# Editing a minibinder against a DUF1993 domain-containing protein

The target is a DUF1993 domain-containing protein from a Myxococcales bacterium.

Target sequence: MSSLYDLTVPQLTKLLGNLVNWLDEATEYAATRKFNPDVLATAFLSPDQFNLTRQVQSACDNAKFMTSRVTGRTPPKHPDEEKTIAELKARVQSVIEYLNSFTEADFADADSRVVPLFFLPGKGMKARDYVMQFALPNFFFHLVSAYSILRHNGVQLGKYKFIGGLDLVDL

Starting binder: FYDEDDFMVEKARELIKKSTLEELLSYLKYSADWFEYALEYGAKIEAEVVGRIIKQILEKIEKQLKK

Folding the sequences together gives this model.
Amino acid sequence: MSSLYDLTVPQLTKLLGNLVNWLDEATEYAATRKFNPDVLATAFLSPDQFNLTRQVQSACDNAKFMTSRVTGRTPPKHPDEEKTIAELKARVQSVIEYLNSFTEADFADADSRVVPLFFLPGKGMKARDYVMQFALPNFFFHLVSAYSILRHNGVQLGKYKFIGGLDLVDL
Amino acid sequence: FYDEDDFMVEKARELIKKSTLEELLSYLKYSADWFEYALEYGAKIEAEVVGRIIKQILEKIEKQLKK
Repeated sequence: MSSLYDLTVPQLTKLLGNLVNWLDEATEYAATRKFNPDVLATAFLSPDQFNLTRQVQSACDNAKFMTSRVTGRTPPKHPDEEKTIAELKARVQSVIEYLNSFTEADFADADSRVVPLFFLPGKGMKARDYVMQFALPNFFFHLVSAYSILRHNGVQLGKYKFIGGLDLVDL
Repeated sequence: FYDEDDFMVEKARELIKKSTLEELLSYLKYSADWFEYALEYGAKIEAEVVGRIIKQILEKIEKQLKK
């Protein structure tokens, strides 16, 4: 069974790195098309779904709290005040820096922990179940939503940019 | 309300619906503590969801105390 470190830190770091690249591509796209990239910060797919700003904030917060709550580490503070693509990128980079600060030793007792749920008073989940059933799916929901908002608005993204690099071995 | 929040708010509603007054008072303290934590870390989205949950708890308490 893979450790909770292996399932979270390197995976979330890689995926958030992809998000940084997409935000850079959004900025380049806006420059090429001669519009303010920050217009994209308020774009959304449906009126009842989060805009790009909230999708990025939610993905970042999910990665940050997922690792913090299973280890007992204190996460950095990120007020939800971003208005620009550059500010959103800075949050993503801050969370990547936080994730990079973890060691495998920080996760030594993670499987013995119960994570309380902020939205279900008096209820919690075993840390592994929390990561696998809630936190990772929730992270991917927001990550895909951010990708889709950018792609819908013409940023030249695609599946290969969503997946990013692969660690290959010879057969 | 946003679709992304509905999962959490609906799960809370289900829990609150079946709760006793004693449980509701405990849940109110738990949610108030979490609200304070969310404000400390600038987690506005968590604070908004918790605020909606606090309101549901208070509405249920009011119904149970209704004359």

Every structure here, and every rise, fall or lack of change in affinity, is a computational estimate rather than a measurement.

## Round 1: Ala12Gly

Ala12Gly leaves predicted affinity essentially unchanged. In the binder's first helix, alanine and glycine both only graze target Phe119 and Leu120, so the lost methyl group probably contributes little. The starting design remains the baseline.

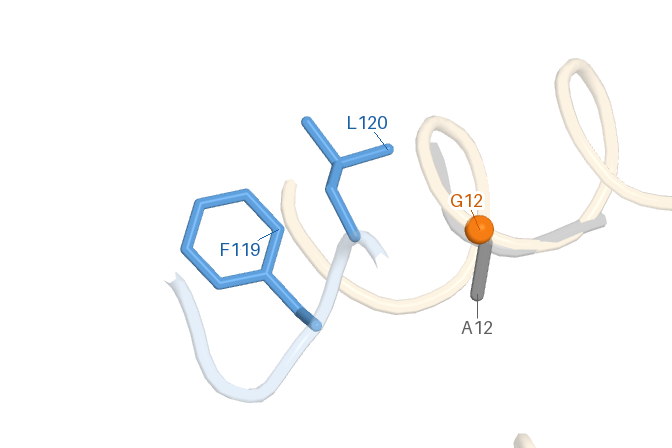
Ala12Gly beside target Phe119 and Leu120, with the old side chain gray, the new one orange and target residues blue. Throughout, dashed lines are the polar contacts of just the one model drawn; the text follows the consensus of the predictions, so the two can differ.

## Round 2: Tyr30Arg/Ser31Phe

Tyr30Arg/Ser31Phe is predicted to destabilize the complex and is dropped. In the binder's second helix, Tyr30 rests on target Pro121 and hydrogen-bonds to the backbone of target Leu117; arginine keeps only the proline contact. Phe31 reaches target Phe119 and Pro121 more fully than serine does. That added packing may not repay the lost bond, though the edits' effects cannot be separated.

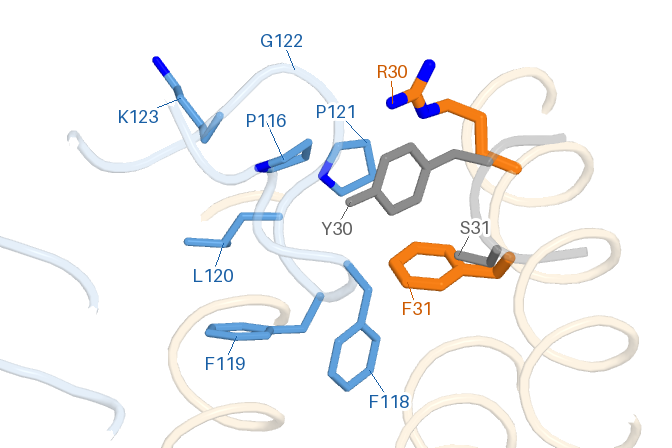
Tyr30Arg/Ser31Phe near target Phe118, Phe119 and Pro121.

## Round 3: Met8Tyr

Predicted affinity increases with Met8Tyr. In the first helix, methionine lies against target Phe118 and Phe119. Tyrosine keeps both contacts, extends to target Phe134 and hydrogen-bonds to target Asn138. A ring with a polar tip seems well matched to this aromatic patch with an amide at its edge. Binder Asp5 also gains a salt bridge to target Arg54. This design becomes the baseline.

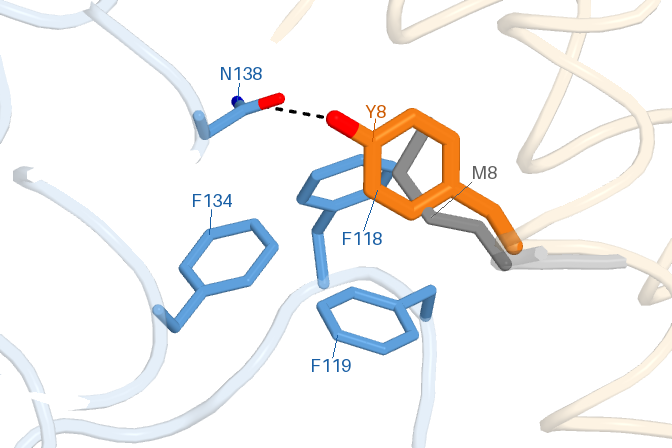
Met8Tyr among target Phe118, Phe119, Phe134 and Asn138.

## Round 4: Tyr27Met/Tyr41Met

Tyr27Met/Tyr41Met is predicted to stabilize the complex, and both edits join the baseline. These second-helix methionines keep the tyrosines' partners: target Pro121 for position 27, and target Pro75 and Lys77 for position 41. Elsewhere, binder Val50 gains contact with target Phe118, while binder Glu40 loses its salt bridge to target Lys77. The contacts do not clearly explain the gain or show which edit supplies it.

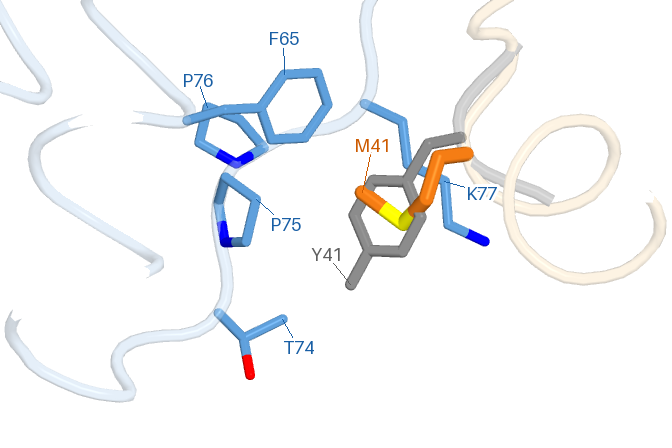
Tyr41Met beside target Pro75 and Lys77.

## Round 5: Tyr8Ile/Leu15Asn

With Tyr8Ile/Leu15Asn, predicted affinity decreases sharply, and the baseline stands. Binder Ile8 still touches target Phe118 and Phe119 but reaches neither Phe134 nor Asn138. Farther along the first helix, Asn15 keeps leucine's contact with target Leu120 and exchanges the one with Lys123 for a hydrogen bond to the Pro121 backbone. Losing tyrosine's reach is a plausible cause, although both edits may contribute.

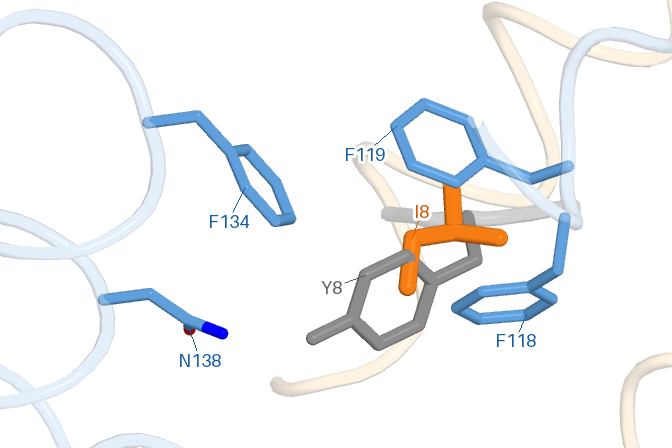
Tyr8Ile among target Phe118, Phe119, Phe134 and Asn138.

## Round 6: Asp5Asn

Asp5Asn is predicted to destabilize the complex and is not kept. This first-helix residue still sits against target Phe50, but the neutral amide cannot form aspartate's salt bridge with target Arg54. Binder Tyr2 and Glu4 also lose some packing, so the cost may reflect both the missing charge and a looser fit nearby.

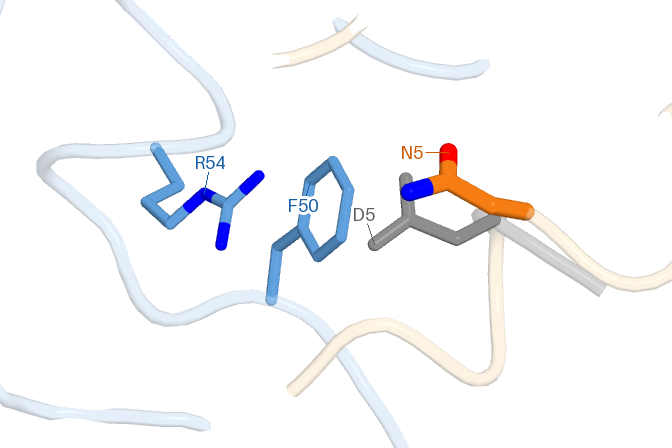
Asp5Asn beside target Phe50 and Arg54.

## Round 7: Glu4Ile/Glu46Val

Glu4Ile/Glu46Val brings a large decrease in predicted affinity and is discarded. Binder Glu4, early in the first helix, fits against target Gln49, Phe50, Phe141 and His142, hydrogen-bonding to Gln55 and the Phe50 backbone. Isoleucine retains only packing with Phe50 and His142. In the binder's third helix, Val46 keeps contact with target Phe118 but loses glutamate's salt bridge to Arg69. Either missing carboxylate could be costly, since hydrocarbon side chains cannot replace these polar interactions.

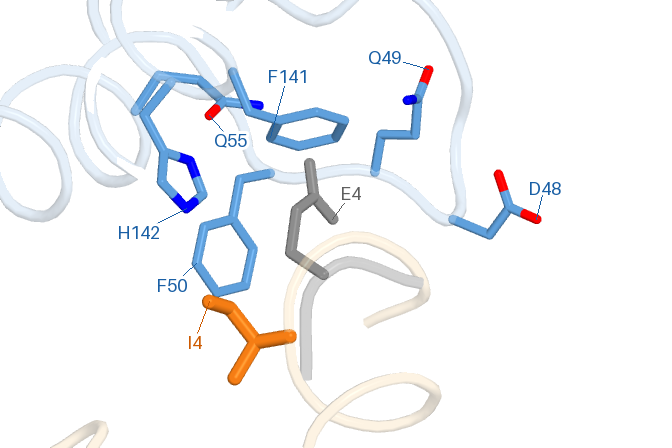
Glu4Ile near target Gln49, Phe50, Gln55, Phe141 and His142.

## Round 8: Asp3Ser/Leu15Asn

Predicted affinity decreases with Asp3Ser/Leu15Asn, so neither edit is retained. At the start of the binder's first helix, serine preserves aspartate's backbone-to-backbone hydrogen bond with target Asp48. Binder Asn15 again trades packing on target Lys123 for a bond to the Pro121 backbone, and the salt bridge from binder Asp5 disappears. Both Asn15 designs fare poorly, which hints that leucine suits this spot better, though neither isolates it.

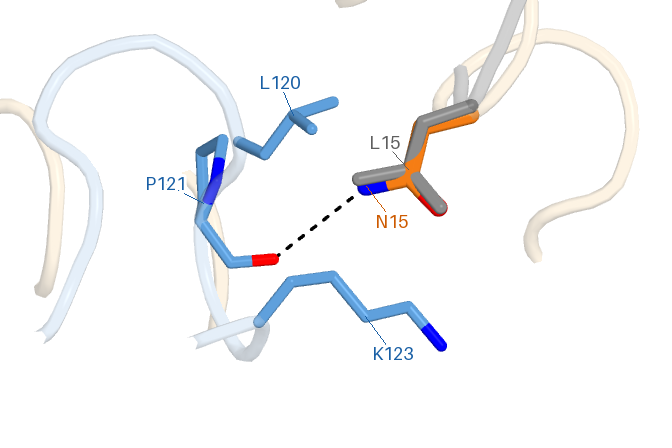
Leu15Asn beside target Leu120, Pro121 and Lys123.

## Round 9: Glu4His

On its own, Glu4His is predicted to destabilize the complex. Histidine touches only target Phe50, giving up glutamate's hydrogen bonds and its other packing, while binder Tyr2 loses contact with target Gln49, Phe50 and Arg54. Polarity alone appears insufficient: the site seems to need glutamate's flexible reach and carboxylate. Glu4 stays.

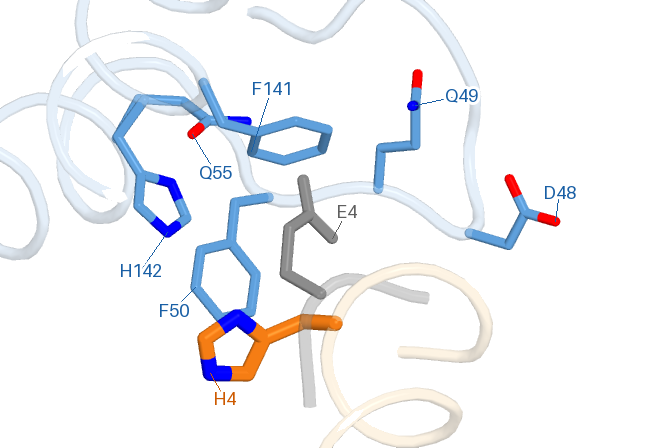
Glu4His near target Phe50, Gln55, Phe141 and His142.

## Round 10: Tyr2Asn/Glu4His

Tyr2Asn/Glu4His decreases predicted affinity and is set aside. In the binder's N-terminal loop, Tyr2 spreads across target Asp48, Gln49, Phe50 and Arg54, whereas the smaller asparagine merely brushes Asp48. Binder His4 again reaches only target Phe50. Because histidine is unfavorable by itself, asparagine's share is unclear.

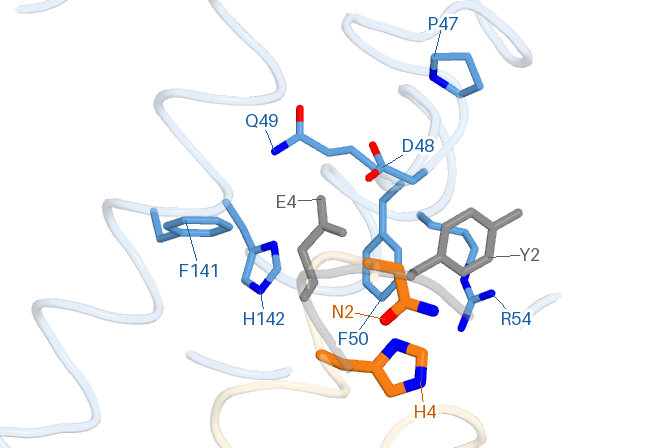
Tyr2Asn/Glu4His near target Asp48, Gln49, Phe50 and Arg54.

## Round 11: Tyr30Phe/Ile57Trp

The pair Tyr30Phe/Ile57Trp is predicted to destabilize the complex, leaving the baseline in place. Binder Phe30 contacts target Phe118 and Pro121 but lacks the hydroxyl to bond with the Leu117 backbone. Binder Trp57 presses against target Pro121, which isoleucine only skims, and binder Trp34 loses contact with target Pro116 and Leu117. As in round 2, added bulk may fail to compensate for Tyr30's hydrogen bond, or may itself disturb the fit.

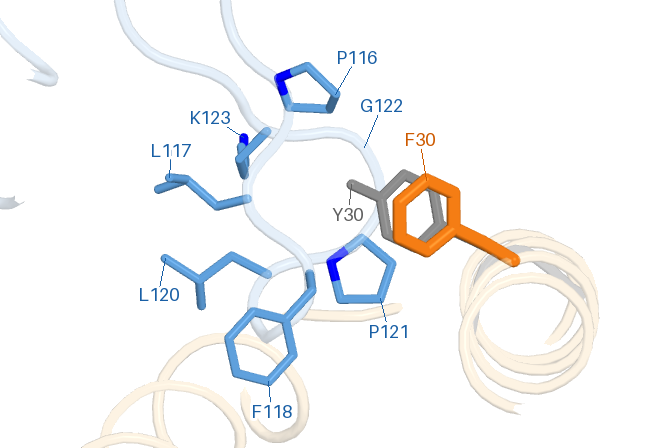
Tyr30Phe beside target Leu117, Phe118 and Pro121.

## Round 12: Glu4Phe/Ala12Gly

Glu4Phe/Ala12Gly lowers predicted affinity and is not adopted. Like histidine, binder Phe4 contacts only target Phe50 and makes neither of glutamate's hydrogen bonds. Binder Gly12 remains at the fringe of target Phe119 and Leu120. Since Ala12Gly is neutral in the starting design, position 4 is the likelier cause.

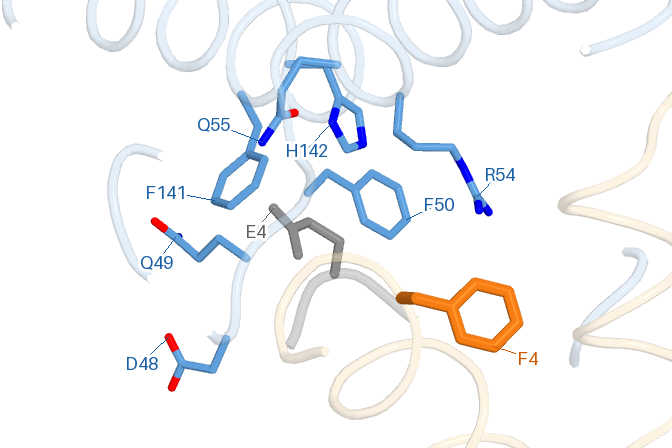
Glu4Phe near target Phe50, Gln55, Phe141 and His142.

## Round 13: Tyr2Phe/Asp3Ile

Predicted affinity holds about steady with Tyr2Phe/Asp3Ile, and the baseline is unchanged. Binder Phe2 keeps tyrosine's contacts except target Asp48. Binder Ile3 preserves the backbone bond to Asp48, which needs no particular side chain, and adds packing on target Asp48 and Gln49. The Asp5 salt bridge to target Arg54 is lost here without a net penalty, so it is either dispensable or offset by the new packing.

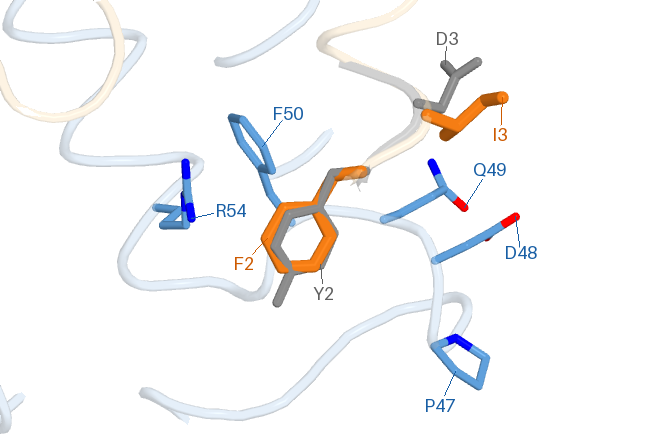
Tyr2Phe/Asp3Ile along target Asp48, Gln49, Phe50 and Arg54.

## Round 14: Tyr37Arg/Glu46Phe

Tyr37Arg/Glu46Phe is predicted to destabilize the complex and goes no further. In the binder's second helix, Tyr37 only lightly meets target Phe65 and Arg69, and arginine finds no lasting partner. Binder Phe46 keeps contact with target Phe118 but forfeits the Arg69 salt bridge, as valine does. Removing an acid and adding a base near target Arg69 could both be unfavorable.

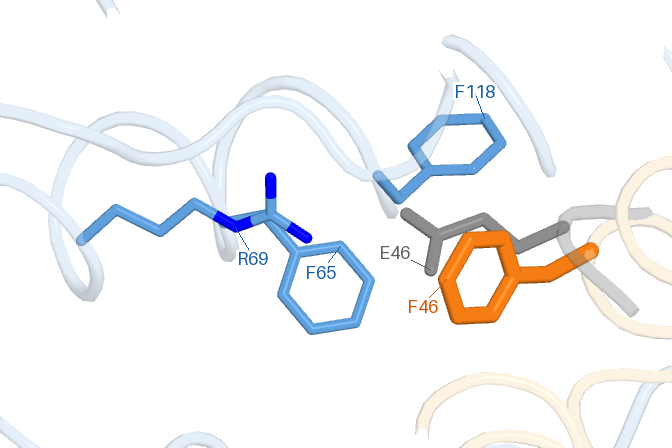
Glu46Phe near target Phe65, Arg69 and Phe118.

## Round 15: Ile53Met

Predicted affinity decreases with Ile53Met, so isoleucine stays. This third-helix residue rests on target Phe119, and methionine additionally reaches target Pro121. Meanwhile, binder Tyr30 loses contact with target Gly122, and binder Trp34 with target Leu117. The longer side chain may unsettle its neighbors' fit against this target loop, despite touching more of it.

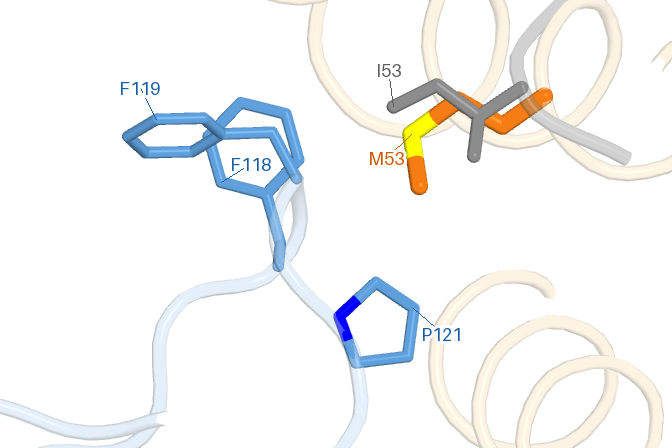
Ile53Met beside target Phe118, Phe119 and Pro121.

## Round 16: Tyr2Lys/Tyr8His

Tyr2Lys/Tyr8His decreases predicted affinity and is not carried forward. Binder Lys2 still lies along target Asp48, Gln49 and Phe50, replacing the Arg54 contact with a hydrogen bond to the Pro47 backbone. Binder His8 keeps target Phe118 and Phe119 but misses Phe134 and Asn138, suggesting that its smaller ring falls short.

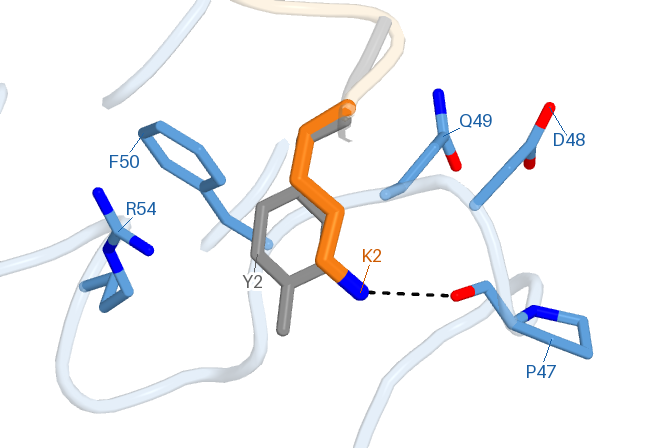
Tyr2Lys along target Pro47, Asp48, Gln49, Phe50 and Arg54.

## Round 17: Tyr2Lys

Tyr2Lys alone has no appreciable effect on predicted affinity, and the baseline keeps tyrosine. Lysine makes the same contacts as in round 16, its long chain and bond to the target's Pro47 backbone apparently standing in for the ring. This points to Tyr8His as the source of that round's loss.

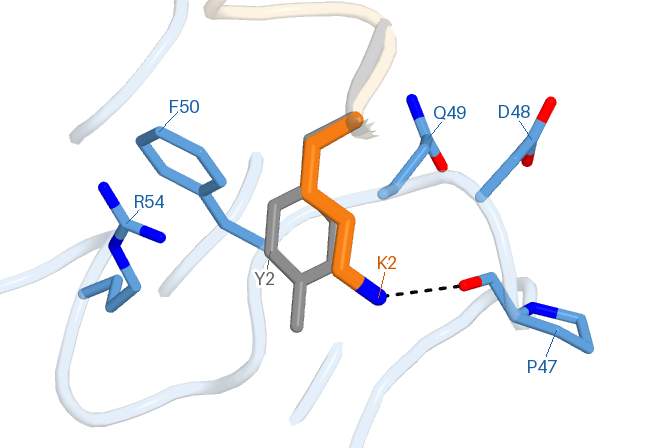
Tyr2Lys near target Pro47, Asp48, Gln49 and Phe50.

## Round 18: Asp3Glu/Lys44Ser

Asp3Glu/Lys44Ser is predicted to stabilize the complex and becomes the baseline. Binder Glu3 keeps the backbone bond to target Asp48, and its longer side chain both touches and hydrogen-bonds to target Gln49. At the start of the binder's third helix, Ser44 retains lysine's packing and backbone bond with target Asp80 and adds a side-chain hydrogen bond to it. Each edit extends an existing interaction, so either or both could account for the gain.

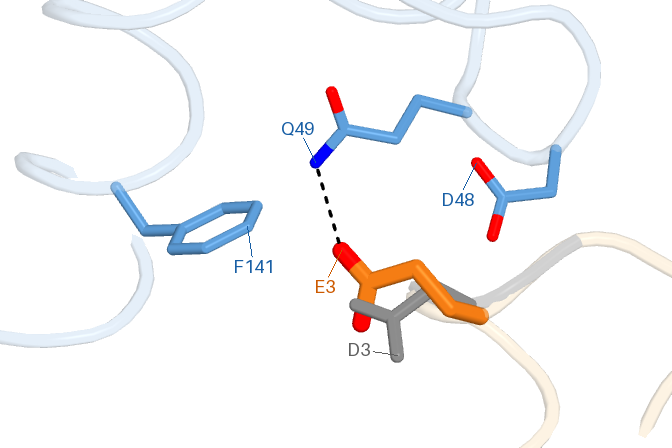
Asp3Glu beside target Asp48, Gln49 and Phe141.

## The final design

The best design carries Asp3Glu/Met8Tyr/Tyr27Met/Tyr41Met/Lys44Ser, and its predicted affinity is far higher than that of the starting binder.

Final binder: FYEEDDFYVEKARELIKKSTLEELLSMLKYSADWFEYALEMGASIEAEVVGRIIKQILEKIEKQLKK

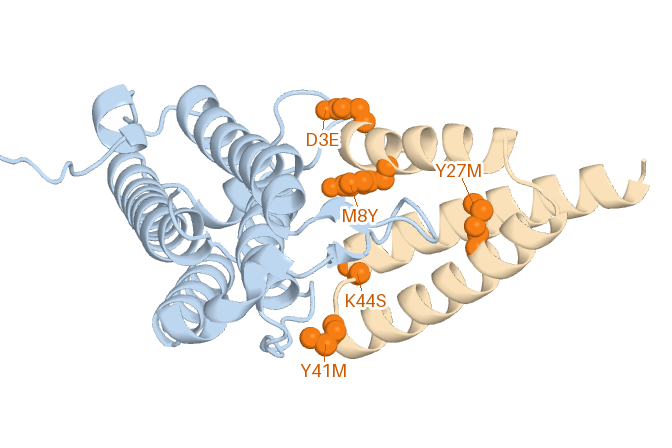
The final complex, with the target pale blue, the binder pale orange and side chains that differ from the start as orange spheres.

## What the target wants from a binder

The predictions most clearly favor tyrosine at binder position 8, spanning target Phe118, Phe119 and Phe134 and bonding to Asn138, and glutamate at position 4, bonding to target Gln55 and the Phe50 backbone. Designs with Met, Ile or His at 8, or Ile, His or Phe at 4, all have lower predicted affinity.

Around the target loop from Pro116 to Lys123, the predictions favor keeping binder Ile53 and, on evidence from paired edits, Leu15 and Tyr30 with its hydroxyl. Binder Trp34, Val49 and Val50 also supply nonpolar packing here but are untested. Acids are preferred at binder positions 5 and, less certainly, 46, facing target Arg54 and Arg69. Binder Met27/Met41 and Glu3/Ser44 are favored as pairs, the former offering flexible nonpolar contact and the latter added hydrogen bonds. Position 2 tolerates lysine or, alongside Ile3, phenylalanine, and position 12 tolerates glycine.

The predictions argue against trading well-placed polar groups for hydrocarbon, and against adding bulk near target Pro121, where larger residues at binder positions 31, 53 and 57 make new contacts without improving any design.